# Residue replacements in a nanobody designed against thioredoxin

The target is thioredoxin from Pseudomonadota.

Target sequence: MISQLTSGNFDMAVRNAPGVHVIRFWAEWCHPCRVMQPMFEQAADELNRLVHFAEVNIDESPALANEFGVMSIPTMVVVRDGKPVARTVGALPKSAITQLAMSHLG

Starting nanobody, numbered sequentially along the chain: DVQLVESGGGVVQPGGSLRLSCVASGYEVSGSHHGWYRQAPGKEREKVAHITEDRSTSYADSAKGRFTISRDESKNTVYLQMNSLRPEDTAAYYCRAVVDANFRLYWGQGTLVTVSS

The predicted pose of the binder on its target:
């Protein structure tokens, strides 16, 4: 499933958690974020048990967006074992999302 | 060169009013989404109010009924009218813009509001 991240749960859910996390930064007013959403959900379903998928609403958690230097949305950040290892800007199709996530497994 | 400059902060008594201004340059406010955020000492930055390019507005629960976001395209400026101010409204207030088709985010430097008796 896709975790909904805030500053209150981020440390336990991502920063101090092992494994690969793909975090999408989004907002309700962002049309490309809405277009991407079903493809992100499909990628999360396909990679269940292998990759942790999560979201940050930048209007509700602006401090997290600032921490990761998010300067446009949608943006995905890949965090592995608490360290950012990749980012992408812009909406991506499902196959690109899954390939990004899988490239960091291992 | 997108820039946002906030002004209008200051010290005010509880129950008072302030109007914050966010003067934009490098783009036209009429085509963009804007918001006001605040950060109190020891707390995280939080949403206060948003206005969309088509002038739809939304507010945090703490601001609803007391604060009004608006814009004046002739002055390229976004405002936050703050009424019935309370000590818990004390914070640095920041303007944020979303500019162009790439949904780029820009922040101002902030203006300090202190509400104290």
């Amino acid at each position: 499933m896709i975790s909904q991240l805030t500053s209150g749960n981020f440390d336990m859910a991502v920063r101090n958690a092992p494994g690969v996390h793909v975090i999408r930064f989004w907002a309700e007013w962002c049309h490309p974020c809405r277009v991407m959403q079903p493809m992100f959900e499909q990628a999360a379903d396909e990679l269940n048990r292998l990759v942790h998928f999560a979201e940050v609403n930048i209007d509700e958690s602006p401090a997290l967006a600032n921490e990761f230097g998010v300067m446009s949305i949608p943006t995905m950040v890949v965090v592995r074992d608490g360290k950012p290892v990749a980012r992408t800007v812009g909406a991506l199709p499902k196959s690109a999302i899954t390939q990004l996530a899988m490239s960091h497994l291992g | 060169d997108v820039q946002l400059v906030e002004s209008g902060g200051g010290v005010v008594q509880p129950g008072g009013s302030l109007r914050l201004s966010c003067v934009a340059s490098g783009y036209e406010v009429s085509g963009s989404h804007h918001g006001w955020y605040r950060q109190a000492p020891g707390k995280e930055r939080e949403k206060v109010a948003h206005i969309t390019e088509d002038r739809s507005t939304s507010y945090a629960d703490s601001a609803k009924g007391r604060f009004t976001i608006s814009r004046d395209e002739s002055k390229n400026t976004v405002y936050l009218q703050m009424n019935s101010l309370r000590p818990e409204d004390t914070a640095a207030y920041y303007c944020r813009a979303v500019v162009d088709a790439n949904f780029r985010l820009y922040w101002g430097q902030g203006t300090l509001v202190t509400v104290s008796s």

All structures and binding outcomes here come from computational prediction, not measurement.

## 1. Arg104 to Ser

In the nanobody's CDR3 loop, Arg104 is replaced by Ser. The starting design has no reliable placement on the target, so the arginine's contacts are unknown. The replacement is predicted to be neutral and is not kept. The mutant's placement is also uncertain, leaving no structural reading of the lost charge.

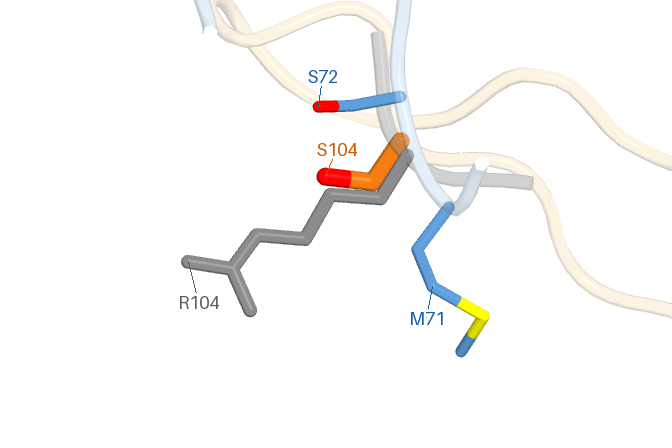
Arg104 to Ser, with the old side chain in gray, the new one in orange, and target Met71 and Ser72 in blue. Throughout, dashed lines are the polar contacts of just the one model drawn; only those that persist from model to model count as bonds in the text.

## 2. Arg96 to Gln

CDR3 residue Arg96, also without assignable partners, becomes an uncharged Gln. Predicted affinity decreases, and the starting design stands. The complex remains poorly defined, so any value of the positive charge can only be inferred.

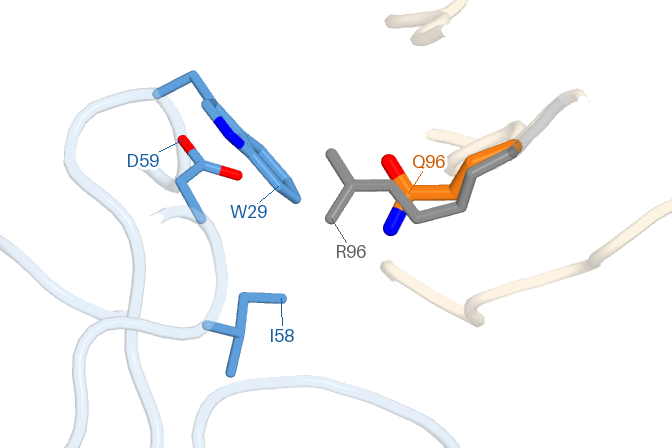
Arg96 to Gln, shown with target Trp29, Ile58 and Asp59.

## 3. His50 to Met and Leu105 to Arg

This mutant combines His50 to Met in CDR2 with Leu105 to Arg in CDR3. Neither original residue has established contacts. The pair is inferior by the score and is discarded. No dependable binding mode emerges, and the effects of the two replacements cannot be separated.

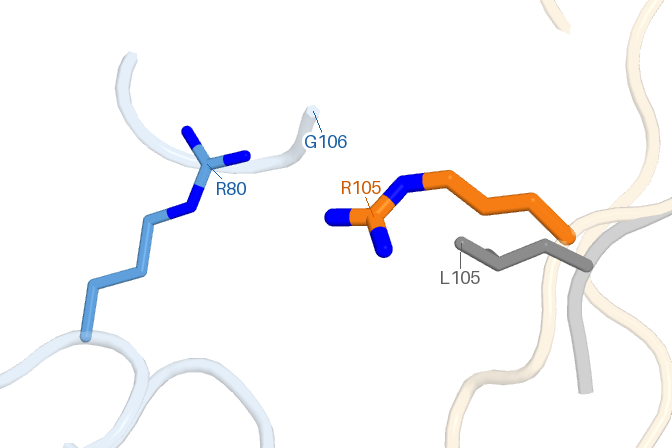
Leu105 to Arg, with the old binder overlaid on the new pose and target Arg80 and Gly106 drawn.

## 4. Leu105 to Ser

Leu105, its partners still undefined, is changed alone to the small, polar Ser. This is predicted to be deleterious, so leucine stays. The model again fails to settle on an orientation, although the loss of a hydrophobic side chain is a plausible cost.

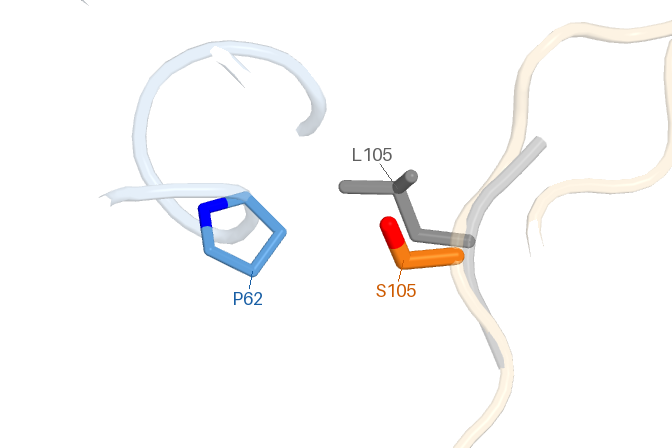
Leu105 to Ser, with the old binder overlaid on the new pose and target Pro62 drawn.

## 5. Leu105 to Ile

The same leucine, with no known contacts, becomes its isomer Ile. Predicted affinity increases, making this mutant the best design so far. The nanobody now has a defined position: Ile105 rests against target Ile58, Met71 and Ser72, and its backbone hydrogen-bonds to that of Met71. Isoleucine branches at the β-carbon and favors an extended backbone. It may therefore support this strand-like pairing better than leucine, while providing a compact nonpolar surface that serine and arginine lack.

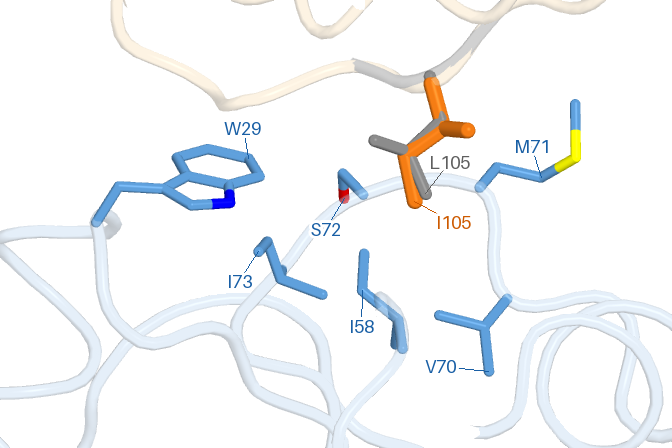
Leu105 to Ile, shown with target Trp29, Ile58 and Val70 through Ile73.

## 6. His50 to Gln

With Ile105 in place, His50 lies against target Trp29 and hydrogen-bonds to it. Replacing the histidine with Gln is predicted to be beneficial, and the change is carried forward. Gln50 keeps a hydrogen bond to Trp29 but gives up the packing. A flexible amide may satisfy that bond with less crowding than a rigid ring.

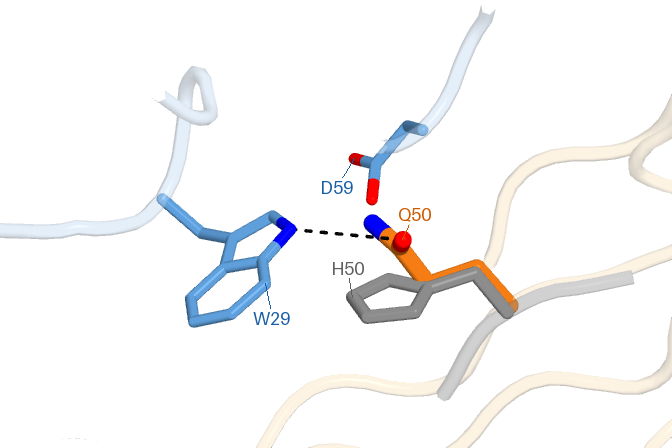
His50 to Gln, shown with target Trp29 and Asp59.

## 7. Gln50 to Trp

Gln50, hydrogen-bonded to target Trp29, is next replaced by Trp. Predicted affinity decreases sharply, and glutamine is retained. The mutant can no longer be placed reliably on the target. The bulky indole probably cannot fit beside Trp29 while reproducing the amide's hydrogen bond.

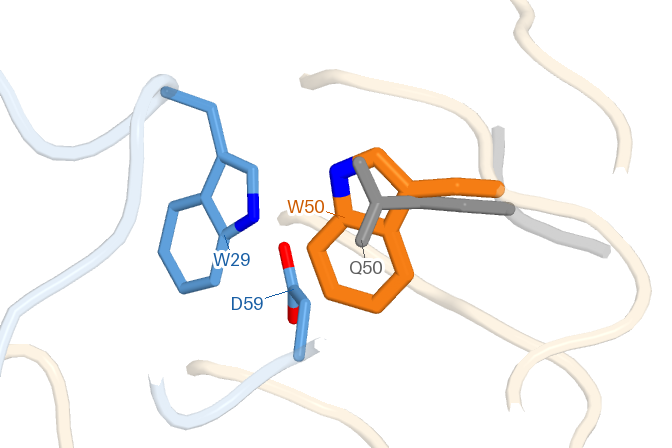
Gln50 to Trp, shown with target Trp29 and Asp59.

## 8. Phe103 to Tyr

Phe103 in CDR3 becomes Tyr. The phenylalanine contacts target Trp29, Cys30, Pro32 and Ile73, and shares a backbone hydrogen bond with Ile73. The mutant is superior by the score and becomes the best design so far. Tyr103 makes the same contacts, so they do not explain the gain. Its hydroxyl may suit a partly exposed edge while the ring still covers this largely nonpolar patch.

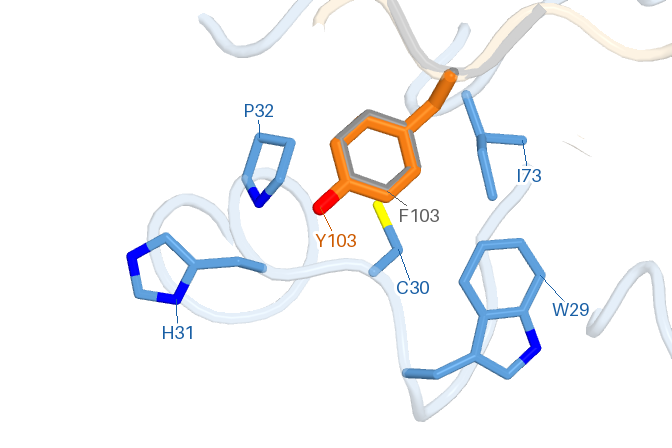
Phe103 to Tyr, shown with target Trp29, Cys30, His31, Pro32 and Ile73.

## 9. Val99 to Leu

Val99, a CDR3 residue with no persistent target contact, is lengthened to Leu. Predicted affinity increases, and the replacement is kept. Leu99 does not engage the target either, but two other nanobody residues gain contacts: Arg96 hydrogen-bonds to the backbone of target Ile58, and Ile105 reaches target Val70. The benefit is probably indirect, through an adjustment of the loop's shape.

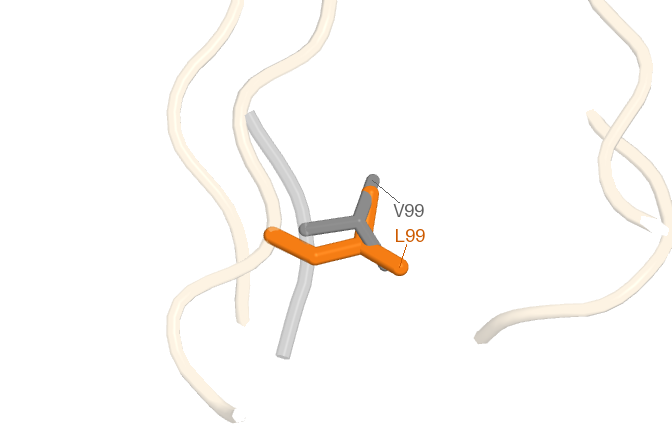
Val99 to Leu, with no target residue near enough to draw.

## 10. Arg96 to Asp

Arg96, which now forms a salt bridge with target Asp59 as well as its bond to Ile58, is replaced by Asp. The change is predicted to be strongly deleterious and is rejected. The complex loses its defined arrangement. A short, negative side chain would be expected to forfeit both interactions and repel Asp59. Together with the earlier glutamine mutant, this suggests a preference for a long, positive side chain.

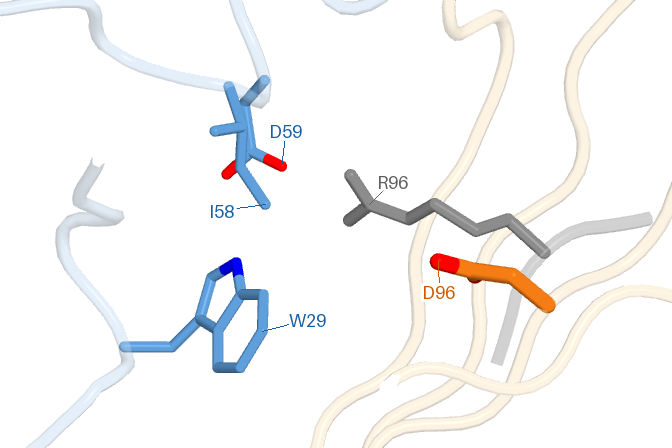
Arg96 to Asp, shown with target Trp29, Ile58 and Asp59.

## 11. Asn102 to Arg

Asn102 in CDR3, which only grazes target Ser72, becomes Arg. By the score, this mutant is inferior to the best design so far, and asparagine stays. Arg102 makes only glancing contact with target Ser72 and Ile73, while Arg96 loses its hydrogen bond to target Ile58. The larger, charged residue may disturb the loop while adding little of its own.

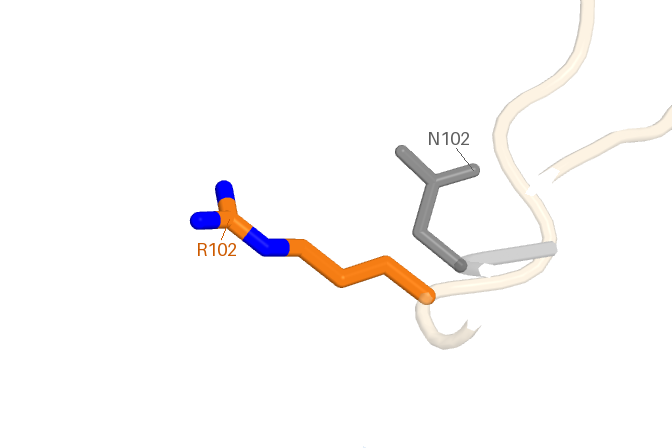
Asn102 to Arg, with no target residue close enough to show.

## 12. Ser32 to Ala and His34 to Asn

Two CDR1 replacements are made together, Ser32 to Ala and His34 to Asn. Neither original residue touches the target consistently. The combination is predicted to be beneficial, and both are carried forward. The new residues also lack lasting contacts, so the interface offers no explanation. An effect on CDR1 conformation is possible, but neither replacement can be credited alone.

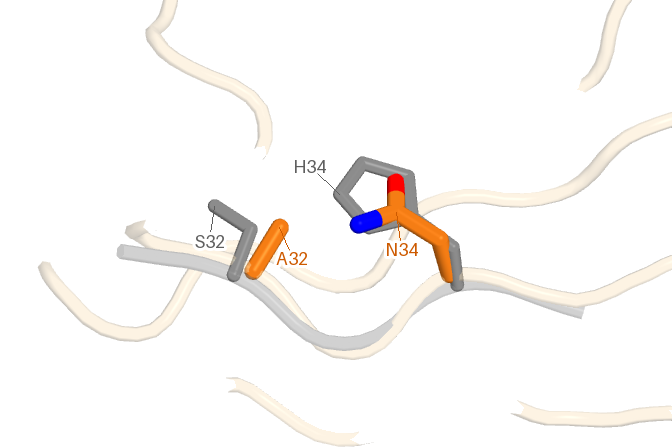
Ser32 to Ala and His34 to Asn, with no target residue near enough to draw.

## 13. His33 to Asn

His33 in CDR1, which sits against target Trp29, is changed to Asn. Predicted affinity is essentially unchanged, and the best design so far keeps its histidine. Asn33 still meets Trp29, suggesting that this contact does not require a ring. Arg96 loses its hydrogen bond to target Ile58 here too, so that bond alone seems not to decide the outcome.

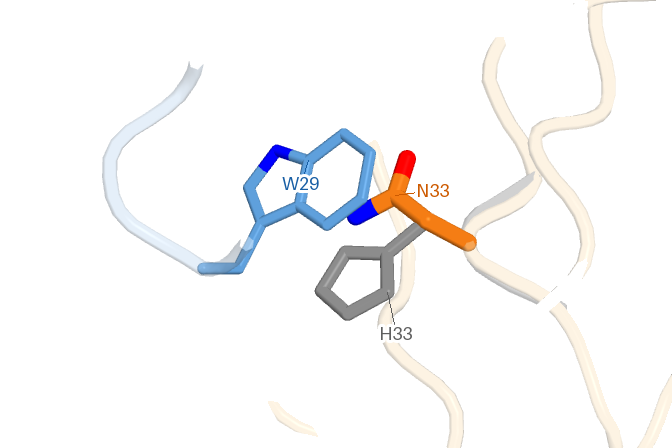
His33 to Asn, shown with target Trp29.

## 14. Val98 to Leu

Val98 in CDR3, another neighbor of target Trp29, is replaced by Leu. The mutant is far inferior by the score and is dropped. Leu98 keeps the Trp29 contact and adds one with target Ile73, so lost contacts do not account for the decline. The longer side chain may crowd a snug site, or the loop may depend on valine's β-branching.

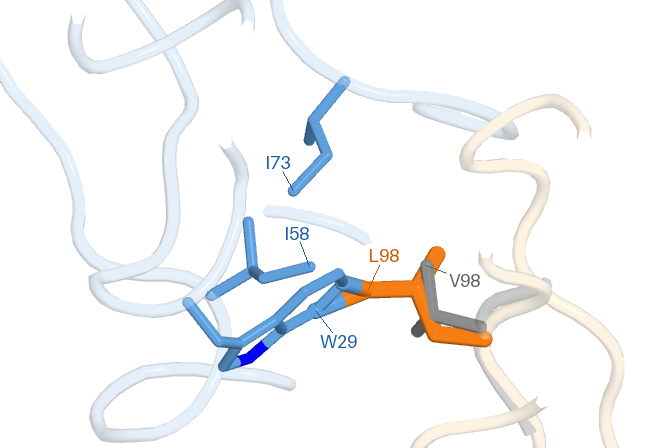
Val98 to Leu, shown with target Trp29, Ile58 and Ile73.

## 15. Tyr103 to Ser and Arg104 to Met

Tyr103 to Ser is paired with Arg104 to Met. The tyrosine covers target Trp29, Cys30, Pro32 and Ile73, whereas the arginine merely brushes target Met71 and Ser72. A large decrease in predicted affinity follows, and neither replacement is kept. Ser103 preserves the backbone hydrogen bond with Ile73 but none of the packing, and Met104 settles against Met71. Loss of the aromatic ring is the likelier cause, although this mutant does not isolate it.

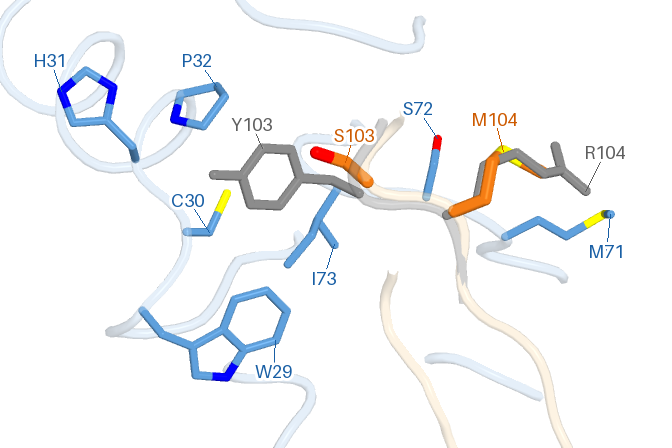
Tyr103 to Ser and Arg104 to Met, shown with target Trp29 through Pro32 and Met71 through Ile73.

## 16. Tyr103 to Ile

Tyr103, with the same packing and its backbone bond to target Ile73, is changed alone to Ile. This is predicted to be highly deleterious, and tyrosine remains. The mutant has no trustworthy binding orientation. Hydrophobicity alone appears insufficient here, perhaps because a branched aliphatic group cannot span the patch as a flat ring does.

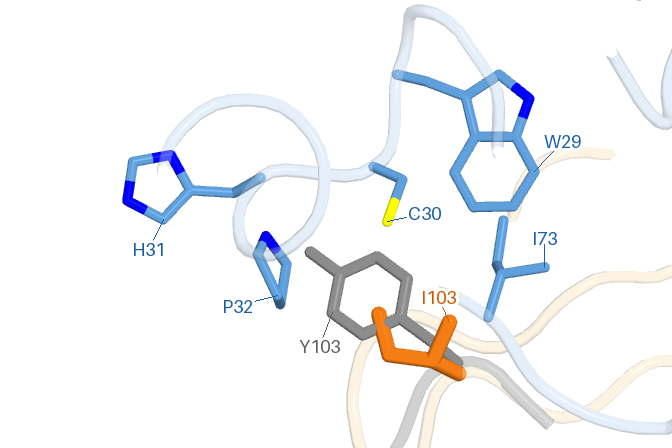
Tyr103 to Ile, shown with target Trp29, Cys30, His31, Pro32 and Ile73.

## Final design and predicted preferences

The best design overall is mutant 12, which is far superior to the start by the score and has a confidently modelled interface. It carries Ser32 to Ala, His34 to Asn, His50 to Gln, Val99 to Leu, Phe103 to Tyr and Leu105 to Ile.

Final sequence: DVQLVESGGGVVQPGGSLRLSCVASGYEVSGAHNGWYRQAPGKEREKVAQITEDRSTSYADSAKGRFTISRDESKNTVYLQMNSLRPEDTAAYYCRAVLDANYRIYWGQGTLVTVSS

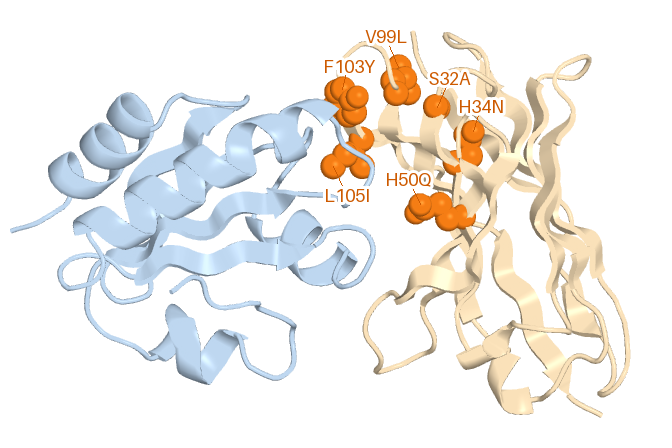
The final complex, with the target in pale blue, the nanobody in pale orange, and side chains that differ from the start as orange spheres.

The predictions favor a binder whose CDR3 pairs its backbone with target Met71 and Ile73. Position 103 calls for an aromatic ring, preferably Tyr, over target Trp29, Cys30, Pro32 and Ile73. Position 105 does best with the β-branched, hydrophobic Ile against target Ile58 and Val70 through Ser72, and position 96 with Arg opposite target Asp59. A compact Val98 and either His or Asn at 33 flank target Trp29.

The nanobody framework adds contacts that no mutant tests: Tyr37 and Trp107 lie against target Pro62, Glu44 hydrogen-bonds to target Ser7, and Lys47 forms a salt bridge with target Glu60. Gln is favored at 50, although its bond to Trp29 is not among the final model's contacts. Leu99 and the Ala32–Asn34 pair appear to help indirectly.

The predictions argue against removing or reversing the charge at binder position 96, losing the ring at 103, or putting a polar residue at 105. They also disfavor the larger side chains of Trp at 50, Leu at 98 and Arg at 102.